Researcher: The target is a MarR family DNA-binding transcriptional regulator from Ferrimonas.

Target sequence: MTASKPLVELQQFLPYRMASTASHISQGLAQVYGQAPFSLALAEWRILAQLARSGEANAKVIAQLTDMDKTKVSRGVKTLEAKGLLHKRQDSQDNRATNLSLNQQGWQLYRDLAPLALAWESSLLSALTDAERQALFQILDKLDRQLERPVLID

Starting minibinder sequence: MTPEEREKLRKVRDEFAAAAEAAGDDEDAAIEVFDKHFDEALGISEDFGLFIAEYASEYSDEPDENGESNAELLIHLMDTLLAQ

Modeller: All structures and binding effects here come from computation rather than measurement.

Researcher: Does binding get worse or better with the binder mutation I31S?

Modeller: Far worse, by prediction. Ile31, in the binder's second helix, rests against target Lys70 and Thr71, and with serine no reliable bound arrangement emerges. A small polar side chain probably cannot replace that nonpolar packing. The starting design remains the baseline.

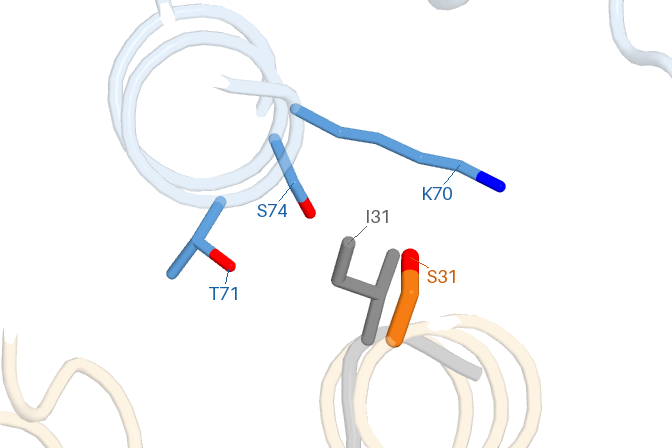
I31S near target Lys70, Thr71 and Ser74, with the old side chain gray, the new one orange and target residues blue. These views use one predicted model apiece and draw its polar contacts as dashes; the text follows the consensus of the predictions, so the two can differ.

Researcher: True or false: with G49R, the binder no longer binds as well as the baseline.

Modeller: False; it is predicted to bind better. Gly49, in the binder's third helix, only grazes target Ala82. Arginine lies against that alanine and hydrogen-bonds to its backbone, so its reach and donor groups plausibly explain the gain. G49R joins the baseline.

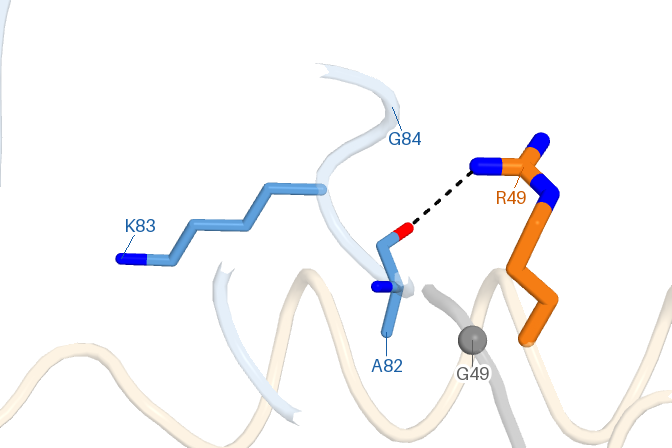
G49R beside target Ala82, Lys83 and Gly84.

Researcher: Briefly: R49P with Y59F, and binding?

Modeller: The pair is expected to impair it severely. In the baseline, binder Arg49 holds target Ala82 and binder Tyr59 brushes target Ala41; the mutant has no dependable placement. Proline cannot donate arginine's hydrogen bond and tends to disrupt helices, which makes it a suspect, but the two mutations are not separated. Neither is kept.

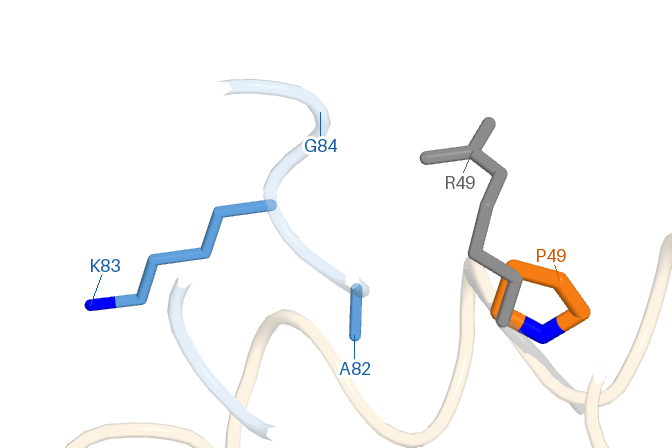
R49P, laid onto the baseline's pose, near target Ala82, Lys83 and Gly84.

Researcher: Would D28G tighten or loosen the grip on the target?

Modeller: Loosen it, according to the prediction. Asp28, in the binder's second helix, forms a salt bridge with target Lys70, whereas glycine makes no lasting contact. Losing that charge pair is the likely cost, and Asp28 stays.

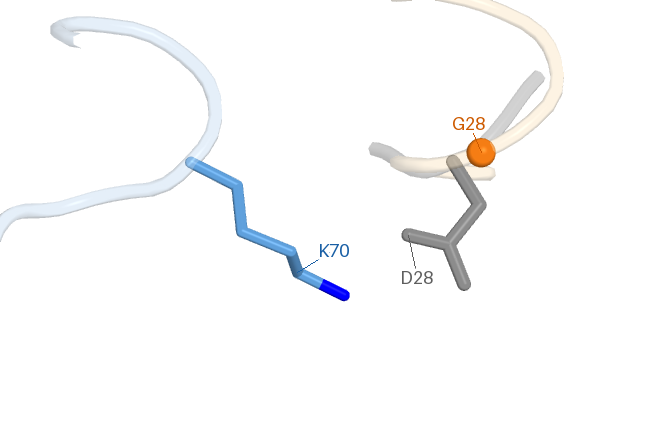
D28G next to target Lys70.

Researcher: Report the expected binding outcome of R49E relative to the baseline.

Modeller: Likely impaired. Binder Arg49 contacts target Ala82, but the glutamate mutant cannot be placed with confidence. Glutamate is fairly long and comfortable in helices, yet cannot ordinarily donate a hydrogen bond to a backbone carbonyl. That suggests length alone is insufficient here. Arginine stays.

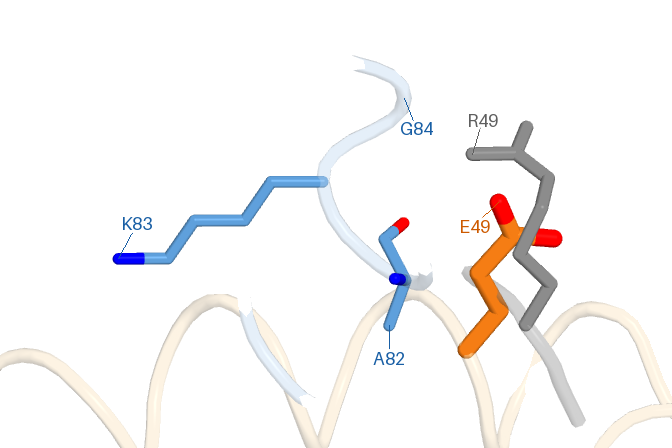
R49E alongside target Ala82, Lys83 and Gly84.

Researcher: Can you tell me whether binding gets worse or better with A56G?

Modeller: Much better, the prediction says. Ala56, in the binder's third helix, presses on target Thr79, while glycine only skims Thr79 and Glu44. The gains appear nearby: binder Ser57 and Ser60 hydrogen-bond to target Glu44, and binder Ala53 meets target Ala82. Glycine usually costs helix stability, but removing the methyl group may let this helix settle closer. A56G joins G49R in the baseline.

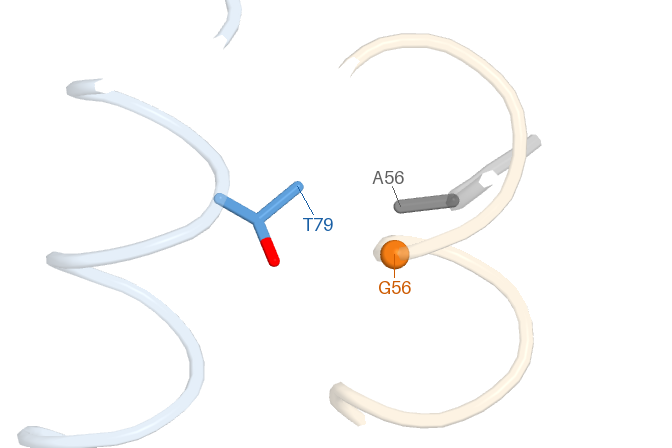
A56G beside target Thr79.

Researcher: True or false: with D39K and D61F, the binder binds less well than the baseline.

Modeller: True, and the predicted loss is large. Binder Asp39, in the second helix, forms salt bridges with target Lys78 and Lys88. Binder Asp61, in the third, touches target Ala41 and Leu42 and hydrogen-bonds to the backbone of Leu42 and Ala43. No convincing complex emerges for the mutant. Lysine could repel the target lysines, and phenylalanine cannot make those hydrogen bonds, so either may contribute. Both are dropped.

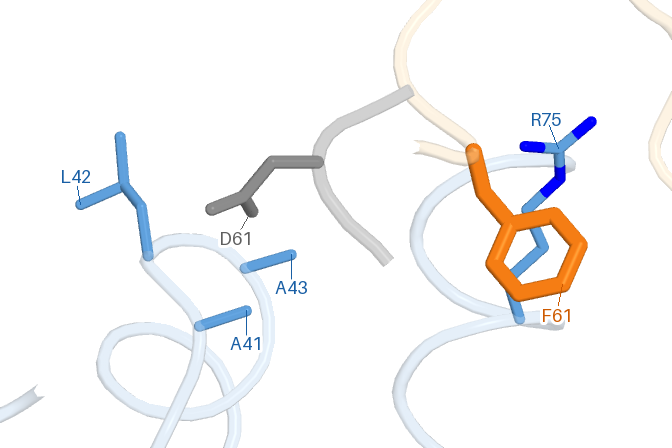
D61F, laid onto the baseline's pose, near target Ala41, Leu42, Ala43 and Arg75.

Researcher: Briefly: what does D61I do to binding?

Modeller: Impairs it, as modelled. Isoleucine keeps contact with target Ala41 but loses Leu42 and the backbone hydrogen bonds, and binder Ser60 no longer packs against target Glu44. A branched, nonpolar side chain may be a poor match for exposed backbone groups. The baseline stands.

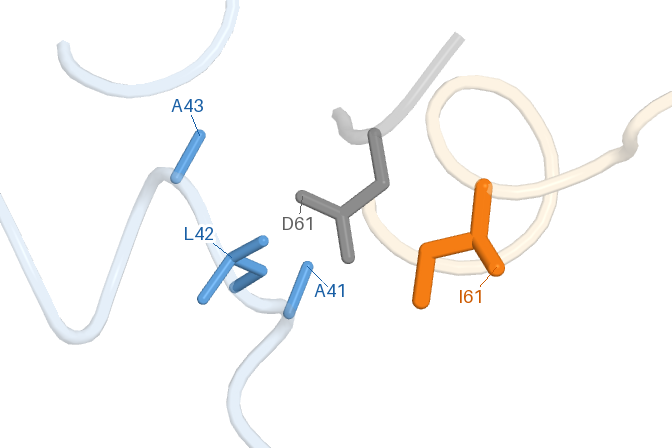
D61I beside target Ala41, Leu42 and Ala43.

Researcher: Would D39G tighten or loosen the grip?

Modeller: It is expected to loosen it. The salt bridges to target Lys78 and Lys88 vanish, leaving a glancing contact with Lys78. Binder Asp35 gains a backbone hydrogen bond to that lysine, apparently too little compensation. An acid seems to suit this spot even with target Glu81 nearby, and Asp39 stays.

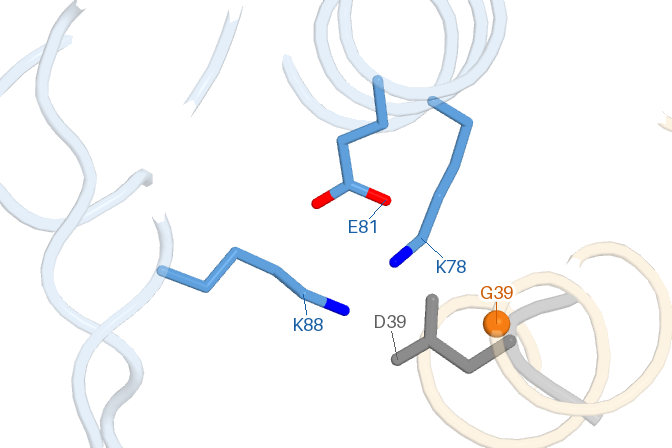
D39G among target Lys78, Glu81 and Lys88.

Researcher: What binding outcome is expected for D61E with P63A, relative to the baseline?

Modeller: Likely improved, though the contacts do not explain it well. Binder Glu61 keeps target Ala41 but loses Leu42 and the backbone hydrogen bonds, and binder Ser60 lets go of target Glu44. Binder Ala63 just reaches target Arg75, where proline had no steady contact. Replacing proline may steady the third helix while glutamate preserves the charge, but neither can be credited alone. Both enter the baseline.

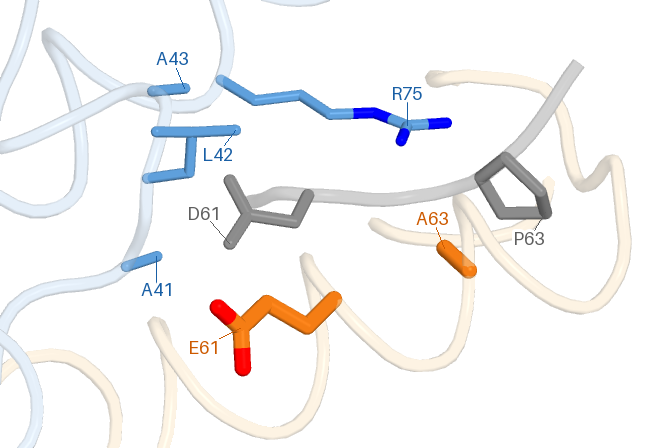
D61E and P63A with target Ala41, Leu42, Ala43 and Arg75.

Researcher: Does binding get worse or better with D39W and N70W?

Modeller: Far worse, in the prediction. Binder Trp39 lies against target Glu81 and Lys88 without the former salt bridges. Asn70, in the binder's fourth helix, hydrogen-bonds to target Arg75 and the Thr71 backbone; tryptophan there retains only packing. Binder Glu27 also loses its salt bridge to target Lys70, although binder Phe34 and Asp35 gain contacts with target Lys78. Bulk seems a poor substitute for polar pairing, but the blame cannot be divided. Neither is kept.

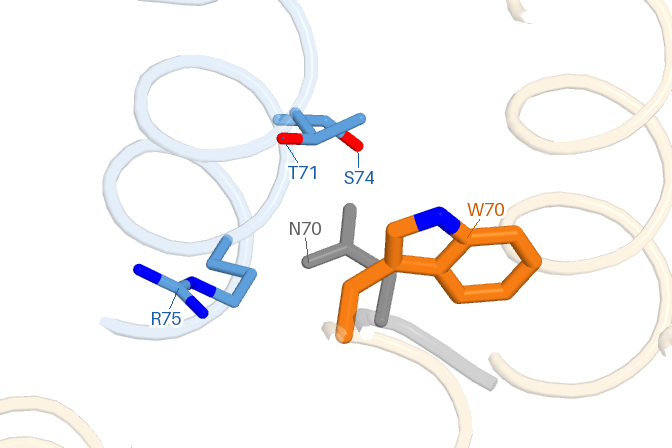
N70W near target Thr71, Ser74 and Arg75.

Researcher: True or false: the D39P mutant no longer binds as well as the baseline.

Modeller: True; its computed binding is far weaker. Proline rests on target Lys78 but forms neither salt bridge. New contacts from binder Phe34 and Asp35 to that lysine, and from binder Ala53 to target Lys83, do not rescue it. Proline probably strains the second helix as well as removing the charge. Asp39 remains.

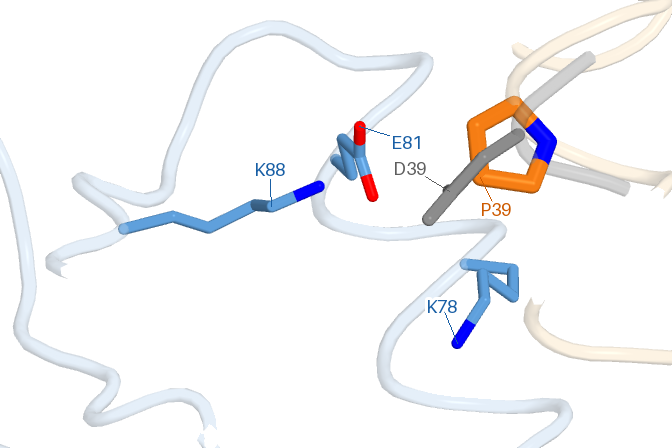
D39P beside target Lys78, Glu81 and Lys88.

Researcher: Briefly: I52K plus L73F, and binding?

Modeller: Greatly impaired, by prediction. Ile52, in the binder's third helix, sits against target Ala82, and Leu73, in its fourth, against target Arg75. The mutant finds no trustworthy bound position. Lysine could put a charge into a nonpolar contact near the target's own lysines, or phenylalanine could crowd its site; this pair alone cannot say which. The baseline is unchanged.

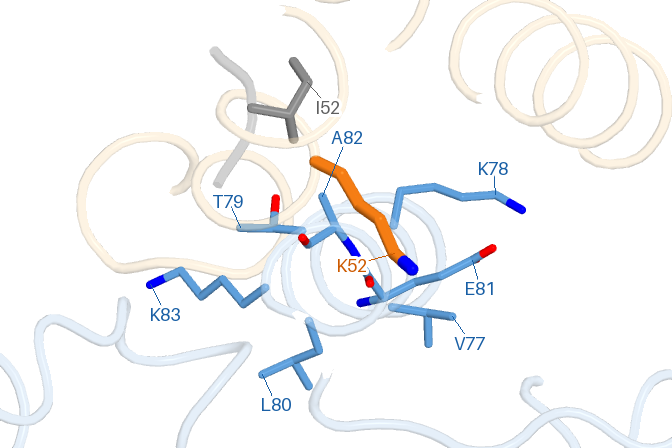
I52K, laid onto the baseline's pose, along target Val77 through Lys83.

Researcher: Would L73F alone tighten or loosen the grip?

Modeller: Neither, as far as predicted. Phenylalanine leans on target Arg75 as leucine does. Binder Phe34, Ala53 and Ser60 pick up contacts with target Lys78, Lys83 and Arg75, respectively, without a clear benefit. This tolerance points to I52K as the likely problem in the previous pair. The baseline keeps Leu73.

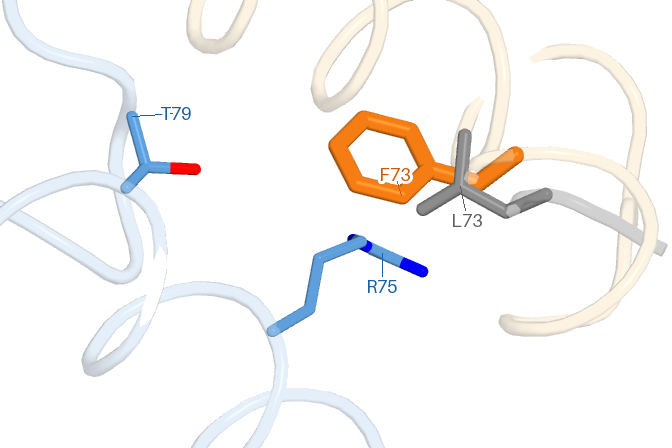
L73F near target Arg75 and Thr79.

Researcher: Report the expected binding outcome of F38Y with L42M.

Modeller: Likely comparable to the baseline. Both lie in the binder's second helix. Tyrosine preserves the packing against target Lys78, and methionine makes fuller contact with target Glu81 and Ala82 than leucine does. Binder Phe34 also meets target Lys78, and binder Glu61 hydrogen-bonds to the backbone of target Leu42. These conservative changes seem tolerated together, but added contacts need not mean improvement. Neither is carried forward.

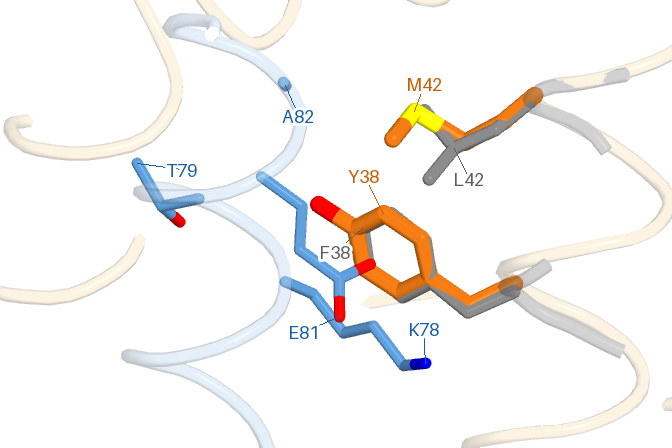
F38Y and L42M with target Lys78, Thr79, Glu81 and Ala82.

Researcher: Can you tell me whether binding gets worse or better with D39H and A53E?

Modeller: Worse, as modelled. Histidine trades the salt bridges for a faint touch on target Lys88. Binder Glu53 rests against target Lys83 as alanine does, without forming a salt bridge. Elsewhere, binder Phe34 and Glu61 gain contacts with target Lys78 and Leu42, and binder Glu27 escapes the like charge of target Asp69. Losing the acid at binder position 39 fits the other mutants there, though A53E may contribute. Both are dropped.

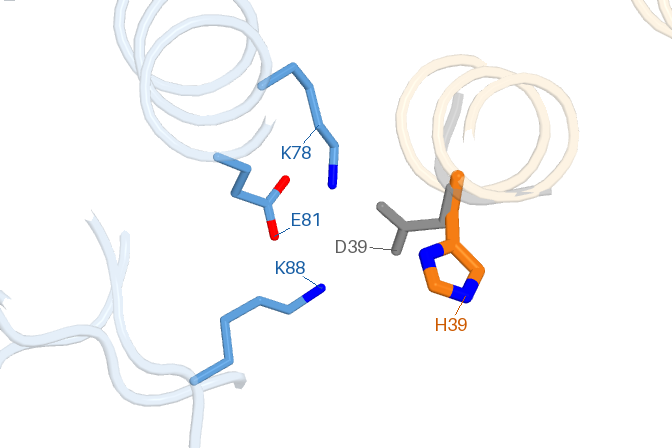
D39H near target Lys78, Glu81 and Lys88.

Researcher: Which design is best overall?

Modeller: The one carrying G49R, A56G, D61E and P63A. It is predicted to bind far better than the start, with a confidently modelled interface.

Final sequence: MTPEEREKLRKVRDEFAAAAEAAGDDEDAAIEVFDKHFDEALGISEDFRLFIAEYGSEYSEEADENGESNAELLIHLMDTLLAQ

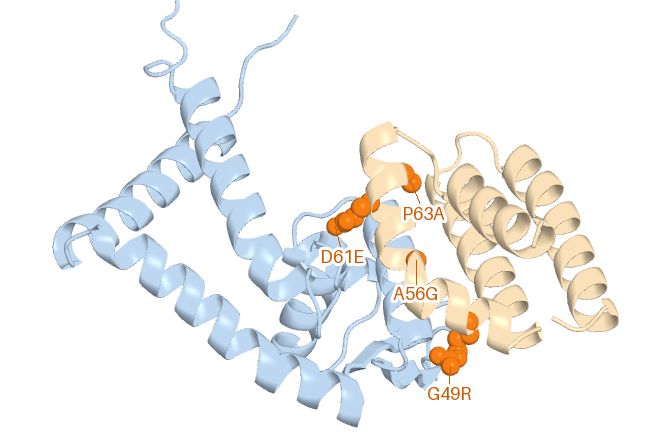
The final complex, with the target pale blue, the binder pale orange and side chains differing from the start as orange spheres.

Researcher: What does this target want from a binder?

Modeller: The predictions favor acids facing its basic residues: binder Glu27 and Asp28 at target Lys70, Asp39 at target Lys78 and Lys88, and Asp64 at target Arg75. Single mutations support Asp28 and Asp39 directly. Nonpolar packing accompanies these, notably binder Ile31 on target Lys70 and Thr71, and probably binder Ile52 on target Ala82. Binder positions 38, 42 and 73 tolerate the similar side chains tried.

They also favor hydrogen bonding: binder Arg49 to the target's Ala82 backbone, Asn70 to target Thr71 and Arg75, and Ser57 to target Glu44 and Lys83. In the binder's third helix, glycine is preferred at 56, and Glu61 with Ala63 as a pair.

On the binder, the predictions argue against removing the acids at 28 or 39, or using serine at 31, glutamate at 49 or isoleucine at 61. Lysine at 52 is probably best avoided too, as are new prolines in the contacting helices.